The target is a eukaryotic NAD(P)H dehydrogenase (quinone), an enzyme that reduces quinones; the chain shown may be only one domain of it. The site is a largely hydrophobic surface formed by helices and neighbouring loops, and the binder is a nanobody.

Target sequence: MTVKIYILFYSTYGHTYKLALQQQKGVNSVEGVESILYQVPETLPPEILEKIHAPPKPDVPTLEVQQLPDADGFIFGFPTRYGTMPAQFKAFWDGTGGLWAKGSLVGKPATMFTSTASQGGGQETTILTSLSNFVHHGMIYVPPGYAFGAPMYRLDEAITL

Starting nanobody: QVQLQESGGGLVQAGGSLRLSCAASGSISSIIGMGWYRQAPGKQREFVAISYIEKNFYAGSVKGRFTISRDNAKNTVYLQMNSLEPEDTAVYYCNVVTLLSRYWGQGTQVTVSA

The two are predicted to dock like this:
């Protein structure tokens, strides 16, 4: 049976998208595991995106919250914003109340990575502040690996637990 | 570095109860979750229960029969297993998660006879 991992990201300037592609390479190298790449919906108006010089969104399907239970596990990726996830990603989590009520994500392994483009650290703070979404859904937090691009988020450990 | 010591396993008749314990020692200041997994012969290791600081969660197959609890002062997690069935026979592994690392115990055998 093939284990299905959703890689779900938000990226304003493409940095996190490039990291998500590297995650996908890593996951797809594991026998019996496949990954599907998705992005969360944008929440900023187009005029604001133009003002901040955001490039066009990547050609990646948007995930709807009802699709989350279809995956066996998750890798969530986003830039850090003042030591926390961006509003776009939190808006996605805010839509998961129905899944929360049913416990639809209980026991599913989940990990996250964050872009360091914001310099000065904050990866640990962003992970810590984002972790509450996993905890309240009963997901199994899998800590991120030591080095990006080295032997990496090995969801085979998380899935086979 | 976190070290884990499980105890409390054994042989019990169907319908019986056991209580597992797992004590964590070493660099324990950043533990965010403690839980239990199990592995039956020829099967993959599977989630049983996890205790986060605020909430506990259970696999569907054990919900209502098993209760997880923590003693944070002792960094110990417990699994009270009631109404045991032969299908619960497995090696039970303690698992501890910190922000950056996961740790596993050596496992303790639980055998439920018909």
């Amino acid at each position: 049976m093939t284990v299905k991992i959703y890689i779900l990201f938000y990226s304003t300037y493409g940095h996190t998208y490039k990291l998500a592609l590297q995650q996908q390479k890593g996951v797809n190298s594991v026998e019996g595991v496949e990954s599907i790449l998705y992005q969360v919906p944008e929440t900023l108006p187009p005029e604001i995106l133009e003002k901040i010089h955001a490039p066009p969104k990547p050609d990646v399907p948007t995930l709807e919250v009802q699709q989350l239970p279809d995956a066996d596990g998750f890798i969530f990726g986003f830039p850090t914003r003042y030591g926390t996830m961006p509003a776009q990603f939190k808006a996605f989590w805010d839509g998961t109340g129905g899944l929360w009520a049913k416990g639809s994500l209980v026991g599913k392994p989940a990990t996250m990575f964050t872009s360091t483009a914001s310099q000065g650290g904050g990866q640990e703070t962003t992970i810590l502040t984002s972790l509450s979404n996993f905890v309240h859904h009963g997901m199994i937090y899998v800590p991120p690996g030591y080095a990006f691009g080295a032997p990496m988020y090995r969801l085979d450990e998380a899935i086979t637990l | 570095q976190v070290q884990l010591q499980e105890s409390g396993g054994g042989l019990v008749q169907a319908g019986g109860s056991l209580r597992l314990s797992c004590a964590a020692s070493g660099s324990i200041s950043s533990i965010i979750g403690m839980g239990w997994y199990r592995q039956a012969p020829g099967k993959q290791r599977e989630f049983v229960a996890i205790s986060y600081i605020e909430k506990n969660f259970y696999a569907g197959s054990v919900k209502g029969r098993f209760t997880i609890s923590r003693d944070n002062a002792k960094n110990t997690v417990y699994l009270q297993m009631n109404s045991l069935e032969p299908e619960d026979t497995a090696v039970y592994y303690c698992n501890v998660v910190t922000l950056l690392s996961r740790y596993w115990g050596q496992g303790t055998q639980v055998t439920v006879s018909a």

Numbering runs sequentially along each chain rather than by an antibody scheme. On the target, Glu124, Ile127, Leu128, Leu131, Val135 and His136 lie on helical segments, beside loops carrying Val106, Gly107 and Gly138 through Pro144. All structures are computed, and every statement about binding rests on a prediction of the interface, not a measurement. Each variant edits the incumbent, the best nanobody so far.

## Variant 1

The edits are Tyr52→Asp/Ser101→Val. In CDR2, Tyr52 rests against target Val135 and hydrogen-bonds to the backbone of Met139 and Tyr141; in CDR3, Ser101 grazes target Pro143. Predicted binding is far looser than the incumbent's, and no reliable complex emerges. Aspartate is plausibly too short and too charged for the tyrosine's place, although the valine may contribute.

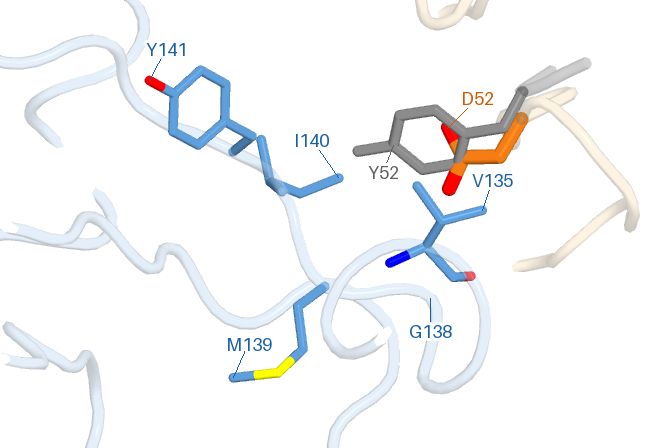
Tyr52→Asp near target Val135, Met139 and Tyr141, with the old side chain gray, the new one orange and target residues blue. Each close-up shows one of several predicted models, with close polar atoms joined by dashes; the description keeps to bonds found in a majority of the models.

## Variant 2

This variant combines Phe57→Ile/Leu99→Ile/Leu100→Arg/Arg102→Lys. Phe57 covers target Val106, Val135, His137 and Gly138. Leu99 meets target Ile127 and Leu128, and its backbone hydrogen-bonds to Tyr141. Arg102 contacts target Pro143, which Leu100 only brushes. The set is predicted to impair binding severely, leaving the placement uncertain. Losing the broad ring at 57 is one possible cause among several.

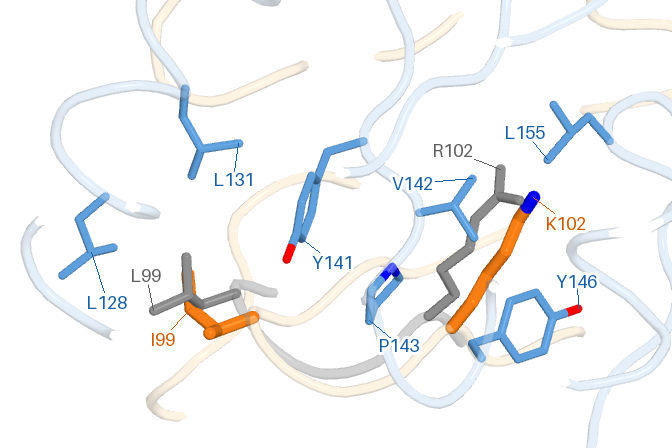
Leu99→Ile/Arg102→Lys with target Leu128, Leu131, Tyr141 and Pro143.

## Variant 3

Ile50→Gly/Tyr58→Phe alters CDR2, where Ile50 lies against target Ile140 and Tyr58 skims target Val106. Modelled binding deteriorates sharply, with no dependable docking. Glycine removes a hydrophobic side chain and loosens the backbone, which seems costlier than losing a peripheral hydroxyl.

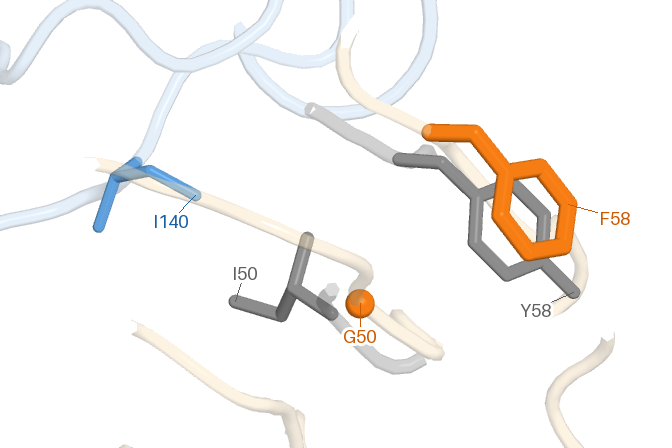
Ile50→Gly/Tyr58→Phe with target Ile140.

## Variant 4

Tyr52→Ile/Glu54→Ile/Leu99→Met/Arg102→Trp replaces the tyrosine that bonds to the target backbone, a glutamate hydrogen-bonded to target His136, and CDR3 residues touching target Leu128 and Pro143. Here the edits greatly lower predicted binding, and the complex is unresolved. Isoleucine side chains cannot form hydrogen bonds, so added hydrophobicity may not repay the polar contacts given up.

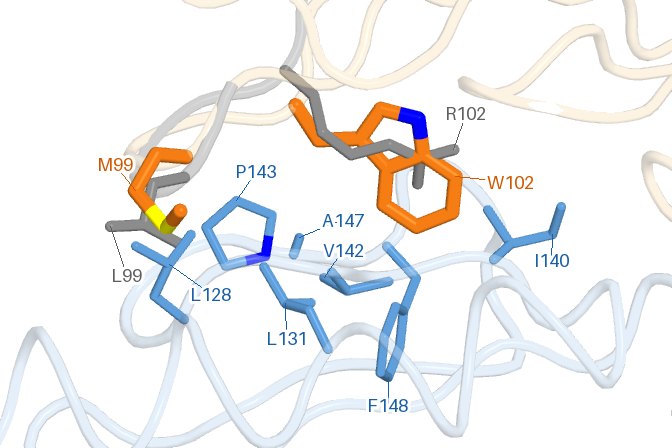
Arg102→Trp/Leu99→Met with target Leu128, Leu131, Val142 and Pro143.

## Variant 5

In Ile32→Arg/Val97→Ile, the original CDR1 isoleucine touches target Leu131, and the CDR3 valine touches target Tyr141 and Pro143. Computed binding falls far behind the incumbent's, without a credible arrangement of the chains. Arginine may bring charge into a nonpolar patch, or isoleucine may crowd the loop.

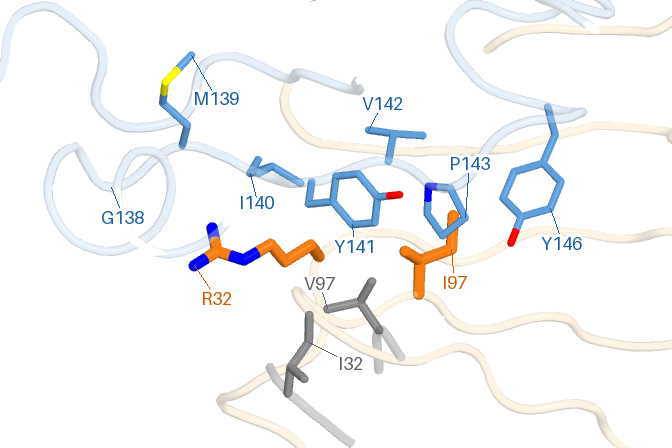
Val97→Ile/Ile32→Arg with target Met139, Tyr141 and Pro143.

## Variant 6

Tyr52→Phe/Tyr58→Arg/Thr98→Lys/Leu100→Ile changes the hydrogen-bonding tyrosine and residues that lightly touch target Val106, Tyr141 and Pro143. The variant is expected to bind much more loosely, and the model cannot place it with confidence. Phenylalanine keeps the ring but lacks the hydroxyl that presumably bonds to the target backbone; the added positive charges could also matter.

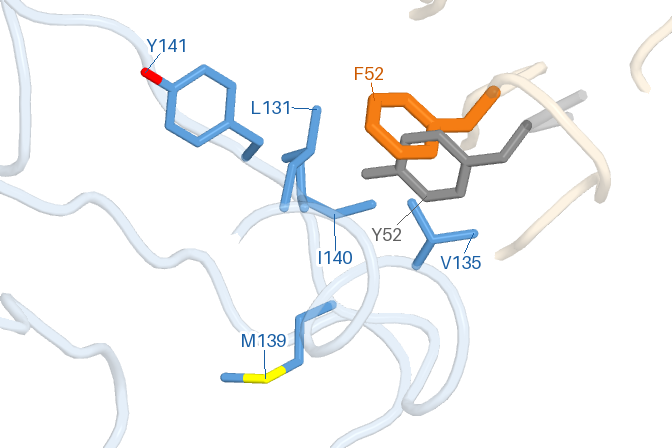
Tyr52→Phe with target Val135, Met139 and Tyr141.

## Variant 7

Leu99→Tyr/Ser101→Phe puts aromatic rings in CDR3, replacing the leucine against target Ile127 and Leu128 and the serine near Pro143. The pair probably impairs binding heavily, as the prediction yields no trustworthy complex. Either ring might disturb the loop, but no contacts are available to explain the result.

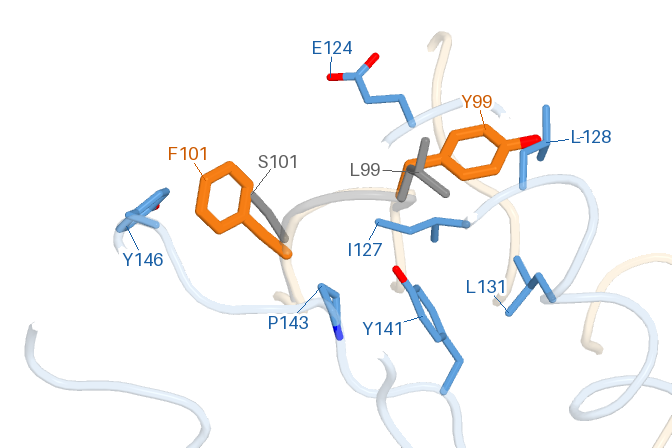
Leu99→Tyr/Ser101→Phe laid onto the incumbent's pose, with target Ile127, Leu128, Tyr141 and Pro143.

## Variant 8

The edits are Tyr52→Phe/Tyr58→Phe/Thr98→Trp/Arg102→Lys. Tyr52 bonds to the target backbone, Arg102 meets target Pro143, and Tyr58 and Thr98 make only glancing contact. Predicted binding deteriorates greatly, and the orientation is undetermined. The missing hydroxyl at 52 is again a suspect, alongside the bulk of tryptophan at 98.

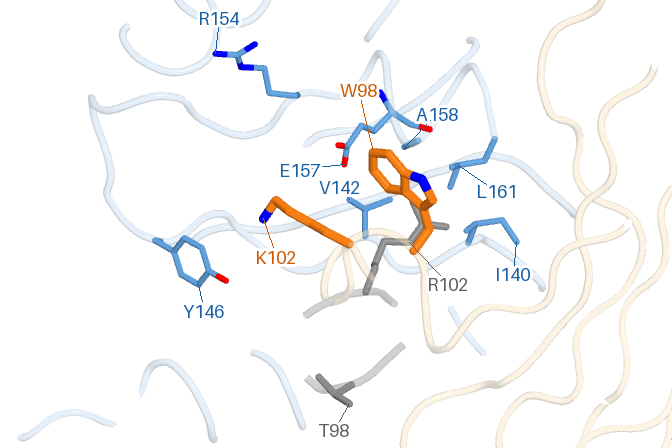
Arg102→Lys/Thr98→Trp laid onto the incumbent's pose, with target Ile140, Val142 and Tyr146.

## Variant 9

This variant carries Ile32→Leu/Val97→Thr/Thr98→Gly/Leu100→Phe. Ile32 contacts target Leu131, and Val97 contacts target Tyr141 and Pro143. Thr98 brushes that same pair, while Leu100 skims target Glu124, Pro143 and Pro144. Here the edits raise predicted binding, and all are carried into the new incumbent.

Phe100 now rests against target Glu124, and Leu32 moves to target Tyr141. Thr97 keeps the valine's partners, Gly98 remains marginal, and Leu99 loses target Leu128. The larger ring at 100 may reach the helix better, perhaps helped by glycine's flexibility, but no edit is isolated.

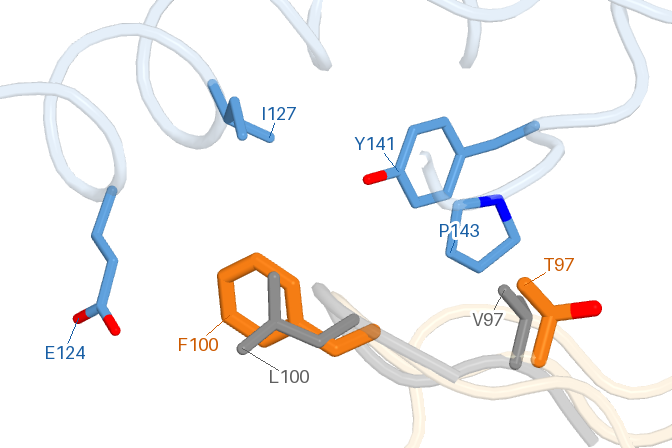
Leu100→Phe/Val97→Thr with target Glu124, Ile127, Tyr141 and Pro143.

## Variant 10

Ile50→Glu/Arg102→Phe replaces the partner of target Ile140 and an arginine that now hydrogen-bonds to the target Tyr141 backbone and touches Val142 and Pro143. Modelled binding trails the incumbent's by a wide margin, with no secure placement. A carboxylate suits Ile140 poorly, and phenylalanine cannot supply the arginine's hydrogen bond; either could be responsible.

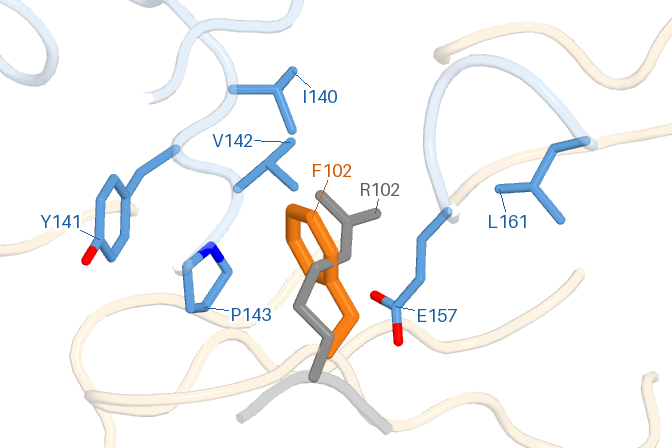
Arg102→Phe laid onto the incumbent's pose, with target Tyr141, Val142 and Pro143.

## Variant 11

Tyr52→Phe/Thr97→Val removes hydroxyls from the tyrosine bonded to target Met139 and Tyr141 and from the threonine against target Tyr141 and Pro143. Predicted binding is far looser, and no convincing complex forms. Because the starting design accommodates Val97, suspicion falls mainly on Phe52, suggesting that a ring alone is insufficient there.

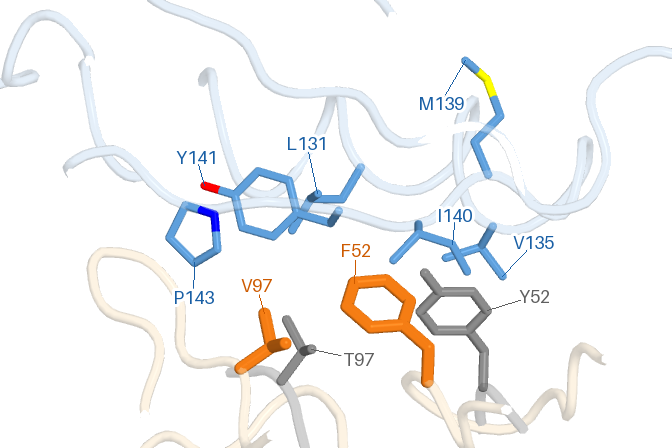
Tyr52→Phe/Thr97→Val with target Met139, Tyr141 and Pro143.

## Variant 12

Leu32→Phe/Ile50→Val/Phe57→Leu/Arg102→His alters the residues facing target Tyr141, Ile140, the patch around His137, and Pro143, respectively. The combination is predicted to impair binding severely, and the nanobody shifts.

Phe32 reaches target Leu128, Leu131 and Val135, but Val50 has no stable partner, Leu57 keeps only target Gly138, and His102 keeps Pro143 without the backbone bond. Tyr52 loses its bond to target Met139, and framework Arg45 and Phe47 lose target Leu161 and Gly107. New packing on the helix apparently cannot offset a weaker hold on the loops.

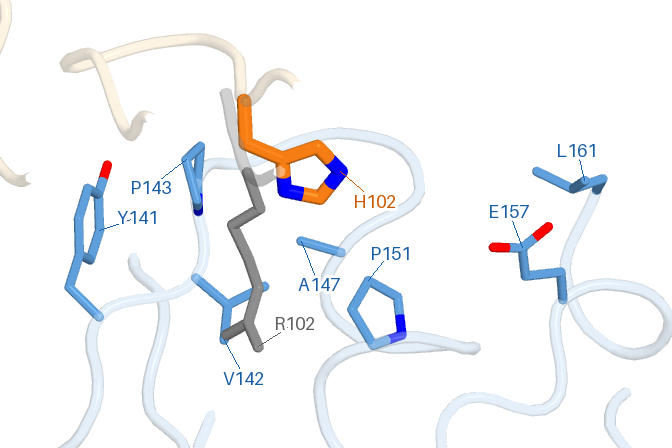
Arg102→His with target Tyr141, Val142 and Pro143.

## Variant 13

In Leu32→Ile/Leu99→Phe, the original Leu32 touches target Tyr141, and Leu99 bonds to that residue through its own backbone. Predicted binding holds roughly steady, so the incumbent stays. Ile32 returns to target Leu131, while Phe99 reaches target Leu128 and preserves the bond. Both positions seem to allow some nonpolar variation, although opposing effects could be cancelling.

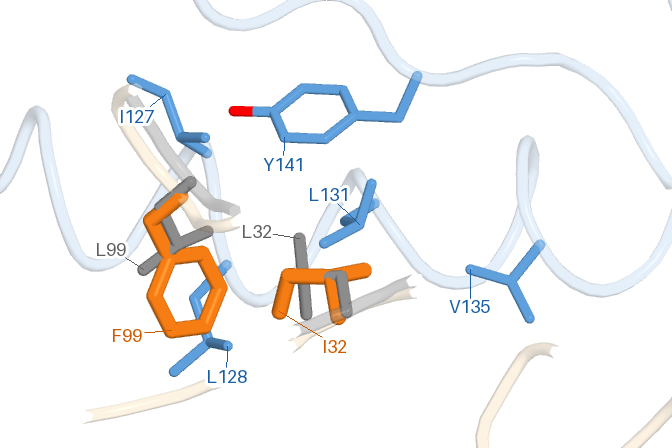
Leu99→Phe/Leu32→Ile with target Leu128, Leu131 and Tyr141.

## Variant 14

Tyr52→Met/Phe57→Gln replaces the CDR2 rings that flank target Val135, one bonded to the target backbone and the other spread over Val106 and His136 through Gly138. Here the edits lower computed binding, and the nanobody is displaced.

Met52 touches target Leu131 and Tyr141, and Gln57 hydrogen-bonds to the backbone of target Gly138 and Met139. Ile53 and Lys55 gain helix contacts, but Arg45, Phe47 and Ile50 lose target Leu161, Gly107 and Ile140. The rings may therefore help orient the whole nanobody.

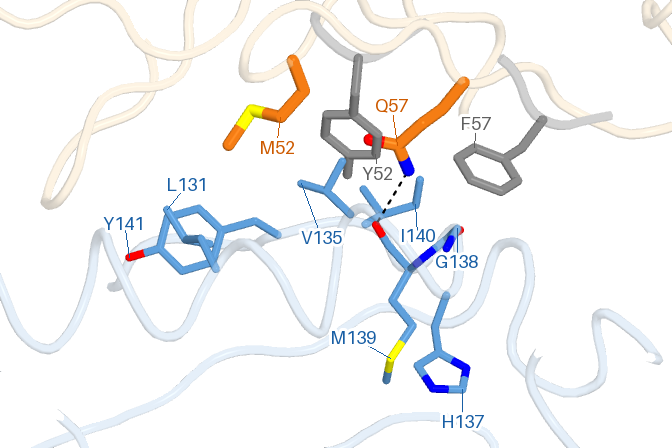
Phe57→Gln/Tyr52→Met with target Leu131, Gly138, Met139 and Tyr141.

## Variant 15

The edits are Phe57→Tyr/Tyr58→Ile/Thr97→Pro/Arg102→Trp. Phe57 and, faintly, Tyr58 contact target Val106, while Thr97 and Arg102 engage target Tyr141 and Pro143. Predicted binding lags far behind the incumbent's, with no reliable docking. Proline could distort the base of CDR3, and tryptophan may not reproduce the arginine's bond, but the causes cannot be separated.

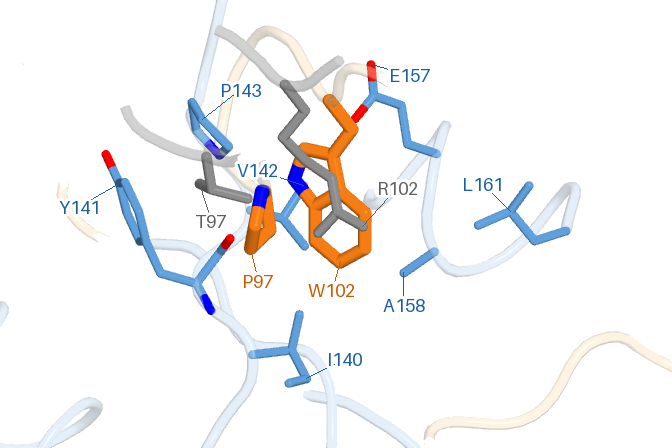
Arg102→Trp/Thr97→Pro laid onto the incumbent's pose, with target Tyr141, Val142 and Pro143.

## Variant 16

Lys55→His/Leu99→Pro changes a CDR2 lysine against target His136 and the leucine whose backbone bonds to target Tyr141. The variant is predicted to bind more tightly and becomes the incumbent, with both edits retained.

His55 keeps the lysine's partner. Pro99 preserves the backbone bond, presumably through its carbonyl, and meets target Leu128 and Leu131. Leu32 gains target Leu131 and Val135, and Phe100 gains Leu128, while Arg102 loses target Val142. Proline may hold CDR3 in a shape that fits the hydrophobic helix face, although His55 could share the credit.

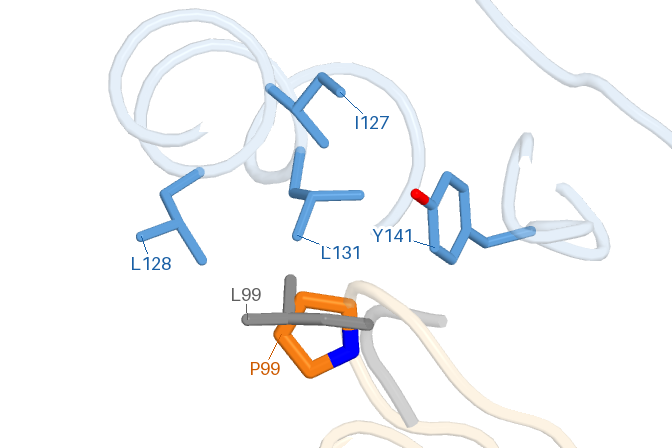
Leu99→Pro with target Ile127, Leu128, Leu131 and Tyr141.

## Variant 17

This variant combines Tyr52→Leu/Gly98→Pro/Phe100→Leu/Arg102→Lys. Tyr52 and Arg102 bond to the target backbone, Gly98 grazes target Tyr141 and Pro143, and Phe100 covers target Glu124, Ile127 and Leu128. The set is expected to impair binding greatly, and no well-defined complex remains. It risks hydrogen bonds, loop shape and helix packing at once, so no single cause stands out.

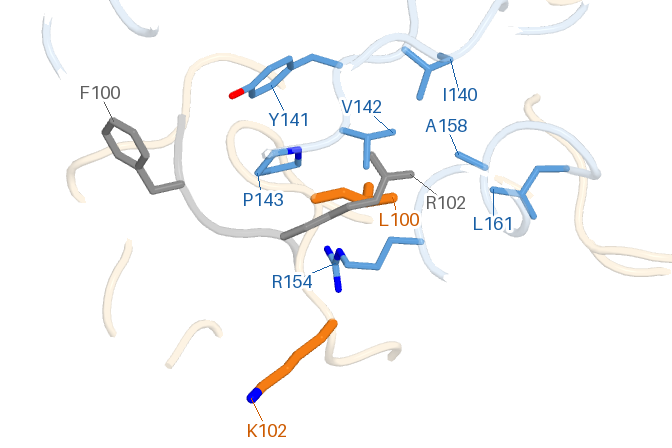
Arg102→Lys/Phe100→Leu laid onto the incumbent's pose, with target Tyr141, Val142 and Pro143.

## Variant 18

Pro99→Leu/Phe100→Leu restores the starting leucines where proline meets target Leu128 and Leu131 and phenylalanine meets target Glu124, Ile127 and Leu128. Predicted binding deteriorates, and the incumbent stays.

Leu99 keeps the backbone bond and takes over the phenylalanine's partners, but Leu100 only skims target Pro143 and Tyr146, and Leu32 loses target Val135. Proline and phenylalanine together appear to cover the helix better than the leucines do.

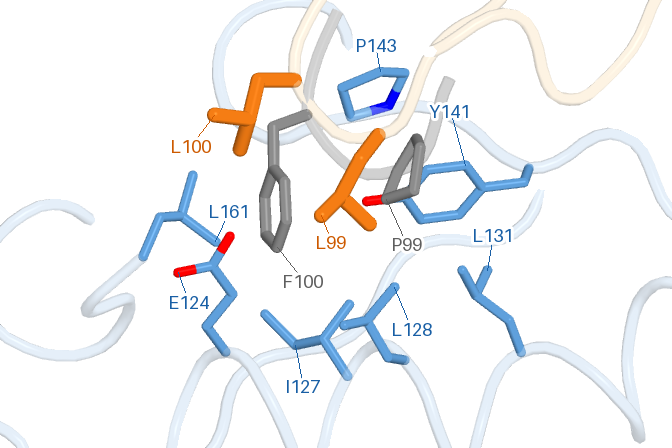
Pro99→Leu/Phe100→Leu with target Glu124, Ile127, Leu128 and Leu131.

## The resulting design

Variant 16 is the best overall, differing from the start by Ile32→Leu/Lys55→His/Val97→Thr/Thr98→Gly/Leu99→Pro/Leu100→Phe. Its predicted binding exceeds the starting design's, and its modelled interface is moderately confident.

Final nanobody: QVQLQESGGGLVQAGGSLRLSCAASGSISSILGMGWYRQAPGKQREFVAISYIEHNFYAGSVKGRFTISRDNAKNTVYLQMNSLEPEDTAVYYCNVTGPFSRYWGQGTQVTVSA

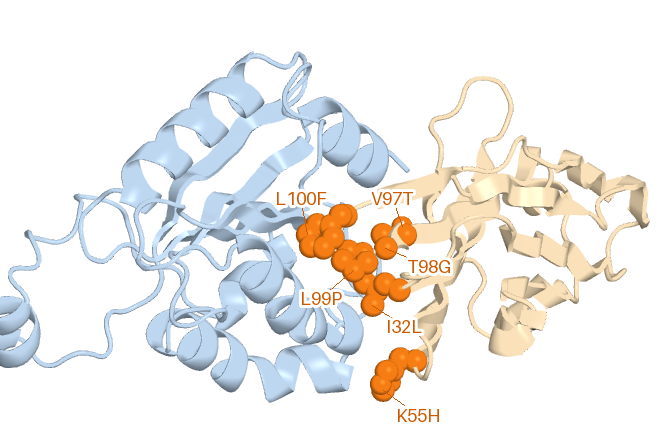
The final complex, with the target pale blue, the binder pale orange and side chains that differ from the start as orange spheres.

## What the target favors

The predictions favor hydrogen bonds to the target's Met139 and Tyr141 backbone, surrounded by nonpolar packing. Binder Tyr52 and Arg102 supply such bonds, and the backbone of residue 99 also bonds to Tyr141. Every variant replacing Tyr52 or Arg102 fares worse, though always with other edits present.

Against the target helix from Glu124 to Val135, the models favor binder Leu32 with rigid Pro99 and aromatic Phe100, preceded by small Thr97 and Gly98. They also favor phenylalanine at 57 over target Val106 and Gly138, and isoleucine at 50 against target Ile140. Binder His55 meets target His136, while framework Phe47 covers target Gly107 and Ile140, and Tyr37, Arg45 and Trp104 gather around target Leu161.

The predictions disfavor combinations that remove the Tyr52 hydroxyl, shrink residues 50 or 57, put charge at 32 or 50, or gain helix contacts at the expense of the target's loops.